Working through a helical minibinder for a PemK family protein, one mutant at a time

Target (PemK family protein from Natrialbaceae, possibly one domain of it): MASDLERCDVCYGDDPFKGADYSRPWVLISNESQPFQGDQYIALALTTRTWHDGFVRIPDDAWVEGGTPKSSSIVPWSVETIDANDIEFRQGRLETALVDETVATLTEYVS

Starting binder, a 74-residue minibinder: NYRAKIAGASPAERKRERKRLRRRLRRARRILAYLEAMKASGNDSPANQSLRKIVTRHIARVEEQLRIVEAAMQ

Predicted complex (target, then binder):
């Protein structure tokens, strides 16, 4: 595996439903136990539409590195498998606690 | 190794890769331009400083890849 991406990284990459013409930030939530980790990742979309009470708002101090140009939230139900080849670059990293909170929210919807 | 990948690619594959790299370069340059405009207007948070460095490094990487592909097409 040539990629050093891991859980909590935020990556700029293609939206699977909109193809190569549309890229957006994704927070990686899968860990090393996922089959094919490194070639593909489980991820949640970020959005600049932060008003919806179902979204997990990203406070400024939750960024370990990098960020987004505009304030963003995580959409906890926007689960996608992202091919490593569709990731353009890692744009930052979020605190583990925020990602854990978001995954807990996702789990409420599917468990 | 990226050079080896491109050396082994067909002419059609090289042309597709050039198009892909040009698209990614345009996107990355647009993001950098936005961050530079924010800095110029006085809005240069530590997060934006960090992101600007990341995007700049990425642009340099894509530019190098594009040089490799274009050299292989000549």
């Amino acid at each position: 595996m040539a990629s050093d991406l891991e859980r909590c990284d935020v990556c700029y990459g293609d939206d699977p439903f909109k193809g190569a013409d549309y890229s957006r930030p994704w927070v990686l939530i899968s860990n090393e136990s996922q089959p094919f980790q490194g070639d593909q990742y489980i991820a949640l979309a970020l959005t600049t539409r932060t008003w919806h009470d179902g979204f997990v708002r990203i406070p400024d101090d939750a960024w370990v590195e990098g960020g987004t140009p505009k304030s963003s939230s995580i959409v906890p139900w926007s689960v996608e498998t992202i091919d490593a080849n569709d990731i353009e670059f890692r744009q930052g990293r979020l605190e583990t606690a925020l990602v854990d909170e978001t995954v807990a929210t996702l789990t409420e919807y599917v468990s | 190794n990226y050079r080896a990948k491109i050396a082994g690619a067909s002419p059609a594959e090289r042309k597709r890769e050039r198009k892909r790299l040009r698209r990614r370069l345009r996107r990355a340059r647009r993001i950098l331009a936005y961050l530079e405009a924010m800095k110029a207007s006085g809005n240069d948070s530590p997060a934006n400083q960090s992101l600007r460095k990341i995007v700049t490094r990425h642009i340099a990487r894509v530019e190098e890849q594009l040089r490799i592909v274009e050299a292989a097409m000549q």

PemK family proteins are best known as the toxin halves of bacterial toxin-antitoxin systems. Everything said here about structure or binding is a plausible estimate from a structure prediction model, not a measurement.

The starting binder uses two helices. On helix 2, binder Arg23, Arg24 and Arg27 face a polar, partly acidic area of the target: Arg27 pairs with target Glu88 and also reaches Ala20 and Ser23, while Arg24 hydrogen-bonds to the backbone of Asn85. Binder Ile31 sits on target Tyr12, and Tyr34 and Leu35 lie against Pro69. On helix 3, Ser50 hydrogen-bonds to the backbone of Gly66, Leu51 covers Thr68, Pro69 and Gln91, and Ile54, Val55 and His58 gather around Phe89. Each mutant below is compared with the reference, meaning the best design so far. Try guessing each result before reading on.

The first mutant is Ala47→Ser, near the start of helix 3. Ala47 makes only slight contact with target Gly66 and Gly67. The predicted effect is strongly positive, and this mutant becomes the reference. Ser47 now rests against target Trp63, and the neighboring Leu51 adds contacts with Gly66 and Gly67. The small polar side chain probably fits this tight spot without pushing the helix away.

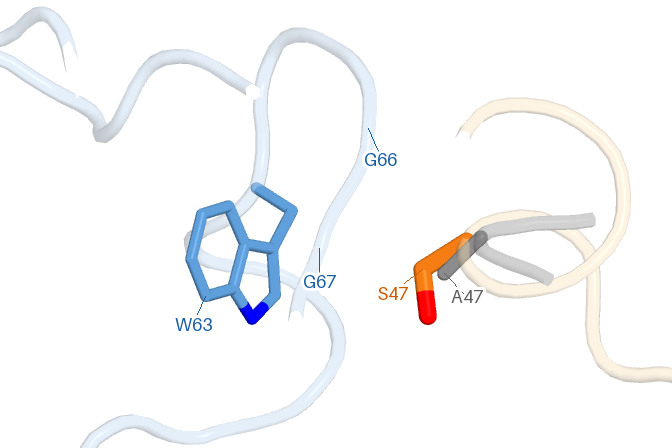
Ala47→Ser in close-up, with the old side chain gray, the new one orange and target residues Trp63, Gly66 and Gly67 blue. Here and below, any dashes link polar atoms that lie close in one sampled model; a bond that most other predictions lack is treated as absent in the text.

Next comes Arg23→Tyr + Arg27→Tyr + Ile31→Ala + Ser47→Leu. In the reference, Arg23 grazes Ala20, Arg27 forms salt bridges with Asp14 and Glu88, Ile31 covers Tyr12 and Phe89, and Ser47 touches Trp63. The combination is predicted to diminish binding severely, so the reference stays. The binder takes up a different pose, with Tyr27 moved to Pro69, Phe89 and Gln91. Two positive charges facing acidic residues are gone, which may contribute, but the four substitutions can't be separated.

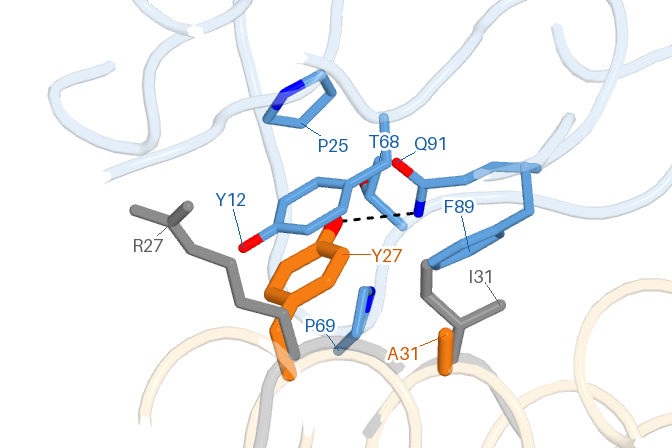
Arg27→Tyr and Ile31→Ala, with the old binder laid onto the new pose, near target Tyr12, Pro69, Phe89 and Gln91.

Ile54→Tyr + His58→Val changes two helix 3 residues that meet at target Phe89; Ile54 also touches Glu65 and Gln91. The modelled interaction gets much weaker, and the reference is kept. The model no longer places the binder with any certainty, so there are no new contacts to interpret. A bulkier ring at 54 may be hard to fit, though either substitution could be responsible.

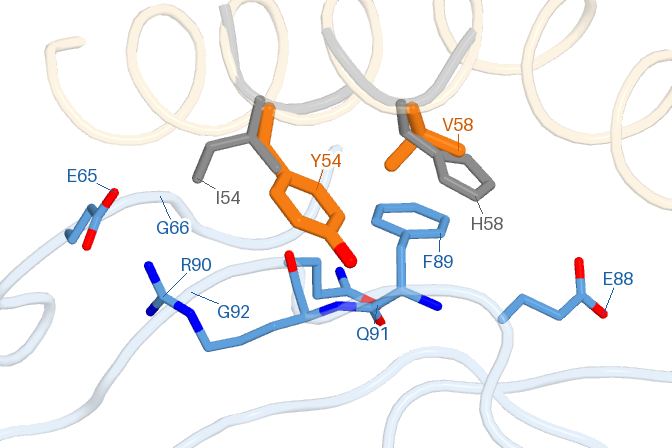
Ile54→Tyr and His58→Val, with the mutant laid onto the earlier design's pose, near target Glu65, Phe89 and Gln91.

Ile31→Met tests the residue sitting on target Tyr12 and Phe89. Binding is predicted to be essentially unchanged, and the reference stays. Met31 keeps both contacts and adds Pro69. Both side chains are hydrophobic and of similar bulk, which likely explains the tie.

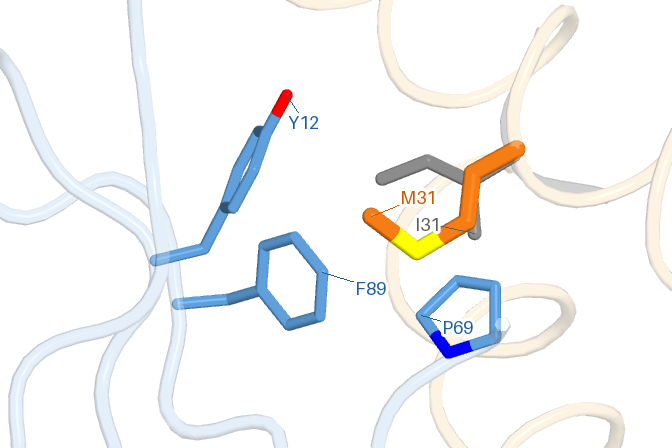
Ile31→Met in close-up, with target Tyr12, Pro69 and Phe89.

Arg27→Tyr now appears alone. Arg27 touches Tyr12, Asp21 and Ser23 and forms salt bridges with Asp14 and Glu88. The substitution is expected to hurt, and the reference holds. The pose shifts, and Tyr27 lands on Tyr12, Pro69, Phe89 and Gln91. Arg24 picks up salt bridges with Asp14 and Glu88 but drops its hydrogen bond to Asn85, and Ile31 leaves Tyr12. Tyrosine can't replace arginine's charge here, and the new contacts apparently don't make up for the rearrangement.

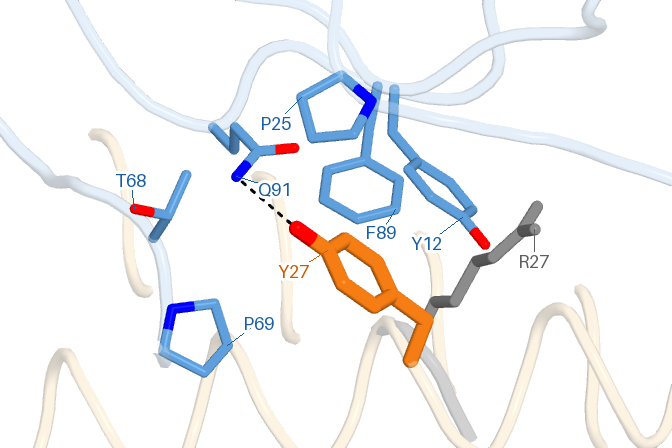
Arg27→Tyr, with the old binder laid onto the new pose, near target Tyr12, Pro69, Phe89 and Gln91.

The next mutant is Ala9→Gly + Ser45→Asn + Leu51→Met + Ile54→Leu. Ala9 and Ser45 have no steady contact with the target; Leu51 spans Gly66 to Pro69 plus Gln91, and Ile54 touches Glu65, Phe89 and Gln91. The set is computed to be unfavorable, so the reference remains. Met51 keeps all of Leu51's contacts, but Leu54 loses Phe89, and Ser47 trades Trp63 for a hydrogen bond to the backbone of Gly66. The lost Phe89 contact is a plausible cause, not an isolated one.

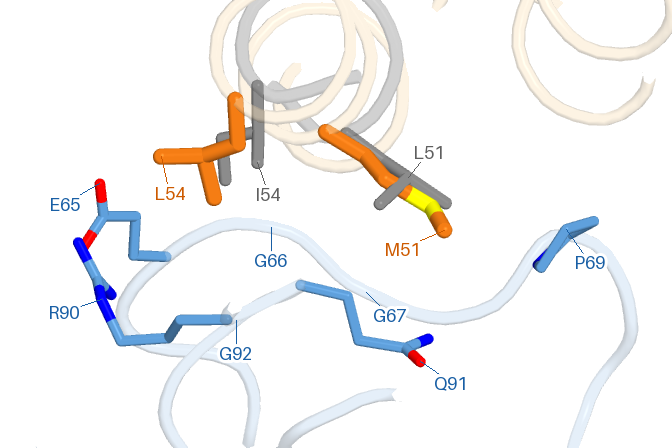
Leu51→Met and Ile54→Leu in close-up, with target Glu65, Gly66, Gly67, Pro69 and Gln91.

Ile31→Met + Tyr34→Asp + Asn48→Arg + Leu51→His follows. Tyr34 touches Pro69 and Lys70, Asn48 makes slight contact with Thr68 and Pro69, and Ile31 and Leu51 are as described. The predicted effect is neutral, and the reference stays. Arg48 hydrogen-bonds to the backbone of Pro69, and His51 keeps its predecessor's contacts while bonding to the backbones of Gly67 and Gln91. Asp34 keeps Pro69 but not Lys70, and Arg24 loses Asn85. Gains and losses may simply cancel.

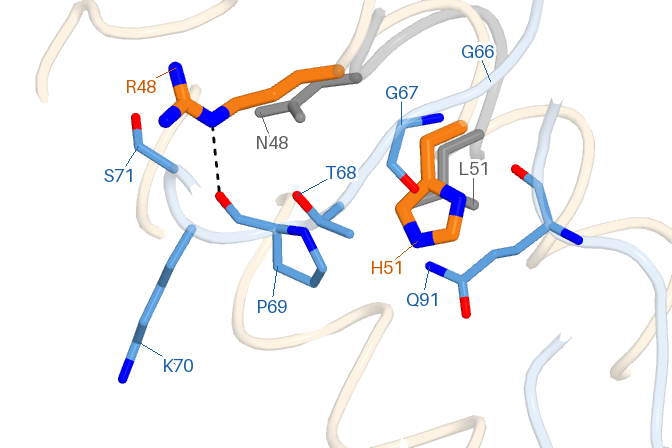
Leu51→His and Asn48→Arg in close-up, with target Gly66, Gly67, Thr68, Pro69 and Gln91.

Arg24→Phe replaces the side chain that hydrogen-bonds to the backbone of Asn85 and rests on Glu88. This is predicted to diminish binding sharply, and the reference is unchanged. Phe24 touches Glu88 and Phe89, while Ile54 loses Phe89. Arg23 gains a salt bridge with Glu88, yet that evidently isn't enough. A phenyl ring offers neither charge nor hydrogen bonds beside this acidic residue, a likely reason for the drop.

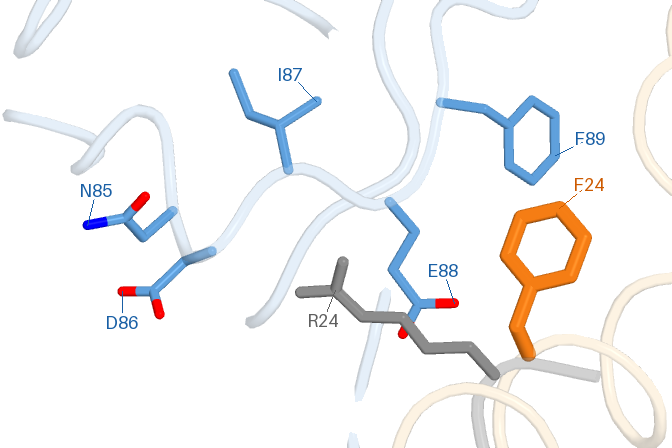
Arg24→Phe in close-up, with target Asn85, Asp86, Glu88 and Phe89.

Ser50→Tyr + His58→Asn alters the residue bonded to Gly66's backbone and one that rests on Phe89. The modelled interaction again gets much weaker, leaving the reference in place. This happens even though Tyr50 hydrogen-bonds to Glu65 and Arg90 and Asn58 still touches Phe89. Elsewhere, Ile31 loses Phe89, Tyr34 loses Lys70 and Ser47 loses Trp63. Perhaps the large Tyr50 disturbs its surroundings, but the pair leaves that open.

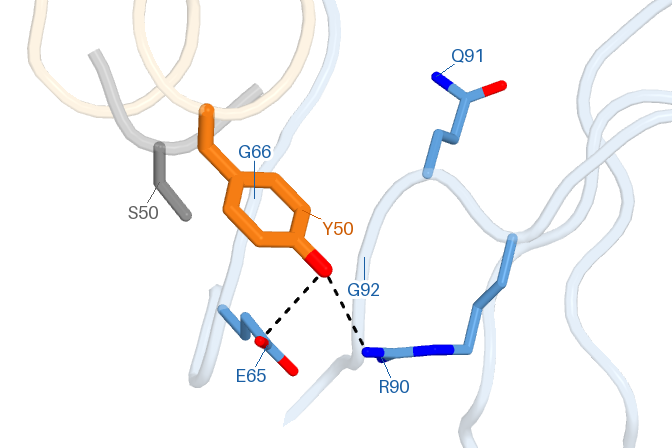
Ser50→Tyr in close-up, with target Glu65, Gly66, Arg90 and Gln91.

Arg24→Val + Leu35→Phe + Asn48→Leu + Arg61→Leu comes next. Arg24 holds Asn85 and Glu88, Leu35 sits on Pro69, Asn48 lightly touches Thr68 and Pro69, and Arg61 just reaches Met1. The combination is expected to hurt badly, and the reference stands. The binder can't be placed reliably, so contacts explain nothing here. Losing two positive charges may matter, but no single substitution can be blamed.

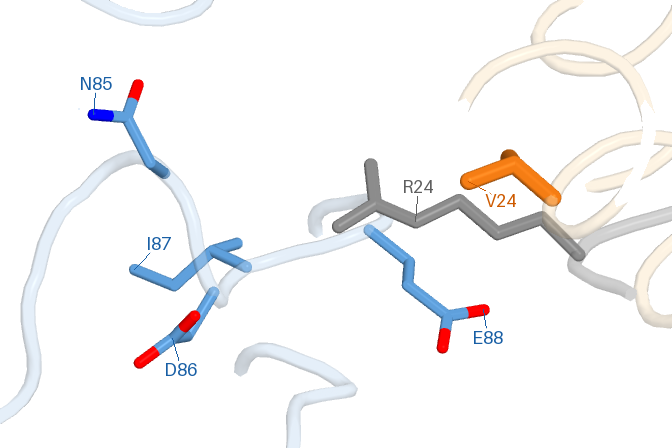
Arg24→Val in close-up, with target Asn85, Asp86, Ile87 and Glu88.

Ile31→Val trims the side chain that covers Tyr12 and Phe89. It is computed to be strongly unfavorable, and the reference is retained. Val31 only grazes Pro69, and Ser47 loses Trp63. Valine is hydrophobic too, but shorter, and probably can't fill the same space.

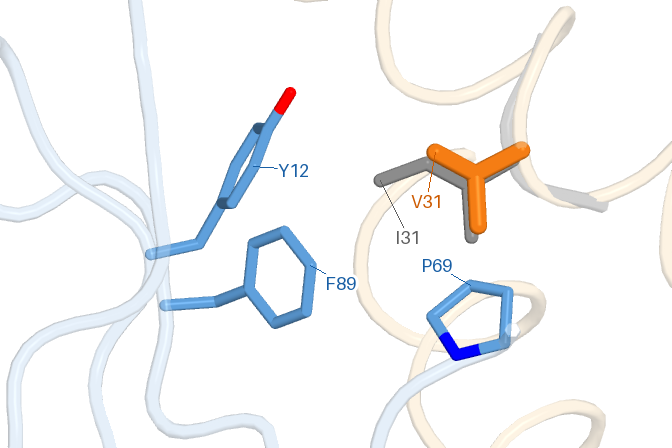
Ile31→Val in close-up, with target Tyr12, Pro69 and Phe89.

Arg27→His + Ala71→Glu pairs the arginine that bridges Asp14 and Glu88 with a helix 3 residue that has no steady contact. The mutant is expected to help and becomes the reference. His27 touches Tyr12 and Glu88 and hydrogen-bonds to the latter, while Arg23 gains salt bridges with Asp14 and Glu88 and a hydrogen bond to Ser23. Arg23 may take over part of the charge pairing; Glu71 still touches nothing, though its share is untested.

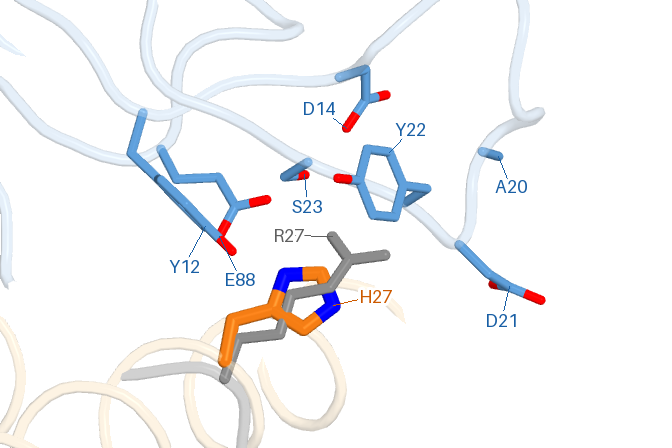
Arg27→His in close-up, with target Tyr12, Asp14, Asp21, Ser23 and Glu88.

Ile31→Met is repeated with His27 in place; Ile31 still covers Tyr12 and Phe89. The substitution is predicted to make no real difference, so the reference stays. Met31 again touches Tyr12, Pro69 and Phe89, consistent with similar size and greasiness.

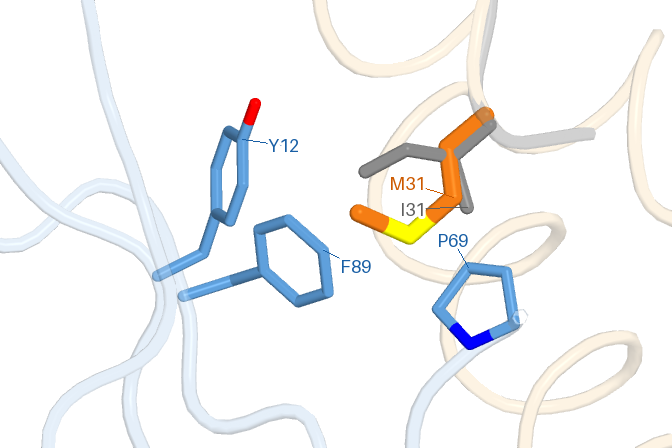
Ile31→Met in close-up, in the design carrying His27, with target Tyr12, Pro69 and Phe89.

Ser45→Thr sits in the loop before helix 3, where Ser45 has no steady contact. Binding is predicted to hold level, and the reference is kept. Thr45 doesn't reach the target either. Arg26 gains a salt bridge with Asp21, while Ser47 swaps Trp63 for the backbone of Gly66. Little changes directly, so a flat result is unsurprising.

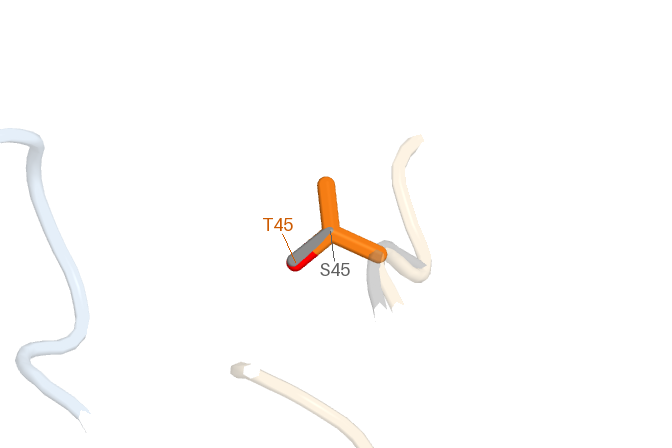
Ser45→Thr in close-up, with no target residue near enough to be drawn.

Tyr34→Asp + Glu36→Leu + Ser45→Thr + Asn48→Arg is next. Tyr34 touches Pro69 and Lys70, Asn48 grazes Thr68 and Pro69, and Glu36 and Ser45 touch nothing steadily. This combination is predicted to boost binding and becomes the reference. Thr45 now hydrogen-bonds to Asp60, as do Ser47's side chain and backbone, and Arg48 bonds to the backbone of Pro69. Asp34 keeps only Pro69, and Leu36 stays off the target. The added polar contacts are a reasonable explanation, but credit can't be divided among the four.

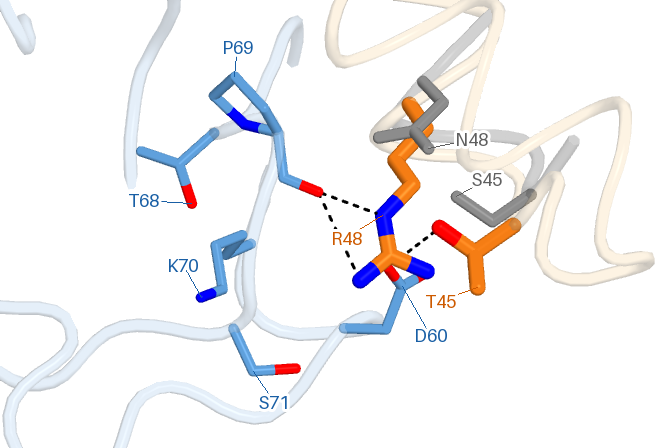
Asn48→Arg and Ser45→Thr in close-up, with target Asp60, Thr68, Pro69 and Lys70.

Arg48→Lys removes the side chain bonded to the backbone of Pro69. The predicted change is negligible, and the reference stays. Lys48 only skims Thr68 and Pro69, while Arg23 gains a hydrogen bond to the backbone of Ala20 and Thr45 packs against Asp60. The retained positive charge may help, and the arginine's hydrogen bond seems dispensable.

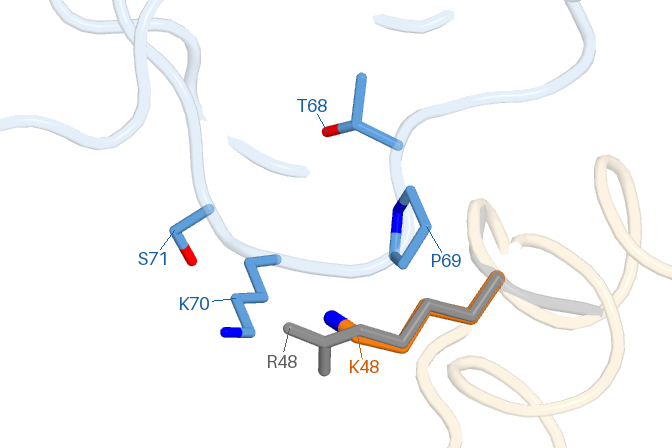
Arg48→Lys in close-up, with target Thr68, Pro69, Lys70 and Ser71.

Leu35→Ile + Arg48→Tyr changes the residue resting on Pro69 and the one bonded to its backbone. The predicted effect is negative, so the reference is not replaced. Ile35 keeps Pro69, but Tyr48 finds no steady contact; Ser47's backbone loses Asp60 and Ser50 no longer packs on Gly66. A bulky, uncharged ring at 48 is a likelier culprit than the mild change at 35, though the two were not separated.

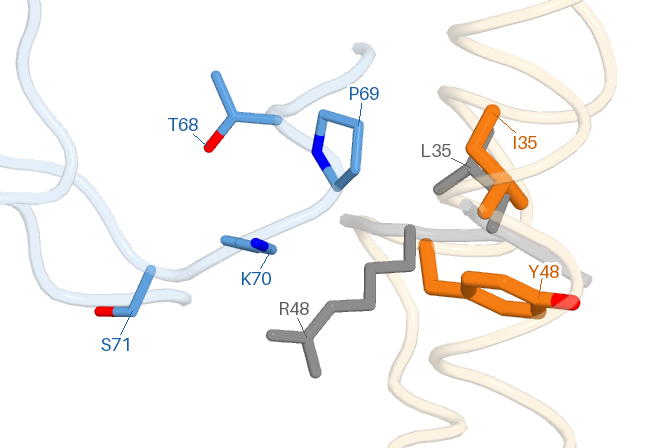
Arg48→Tyr and Leu35→Ile in close-up, with target Thr68, Pro69, Lys70 and Ser71.

The best design overall is therefore the mutant that brought in Asp34, Leu36, Thr45 and Arg48, on top of Ser47, His27 and Glu71. It is predicted to bind far better than the starting binder: NYRAKIAGASPAERKRERKRLRRRLRHARRILADLLAMKASGNDTPSRQSLRKIVTRHIARVEEQLRIVEEAMQ

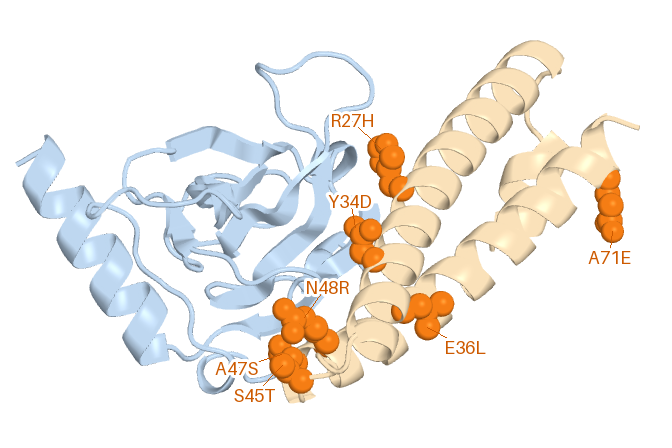
The whole final complex, with the target pale blue, the binder pale orange and the side chains that differ from the start shown as orange spheres.

So what does this target want from a binder? The predictions favor positive charge on helix 2 facing Asp14, Asp21 and Glu88. Arg24 looks hard to replace: phenylalanine alone costs a lot, and valine appears in another failing set. Position 27 tolerates histidine when Arg23 covers the acidic residues, but not tyrosine. Position 31 needs a long hydrophobic side chain against Tyr12 and Phe89; isoleucine and methionine are equivalent, valine is too short, and alanine appears only in a poor combination. On helix 3, position 47 favors small, polar serine near Trp63 and Asp60. Leu51 and Ile54 supply greasy contact along Gly66 to Pro69 and around Phe89. Keeping isoleucine at 54, serine at 50 and histidine at 58 is the cautious choice, since every change there came in a losing combination. Position 48 accepts arginine or lysine, while tyrosine is best avoided. Threonine at 45 is neutral alone and appears in the best design, where it reaches Asp60. Above all, avoid large aromatic rings at positions 24, 27, 48, 50 and 54, with the evidence firmest at 24 and 27, where each was tried alone.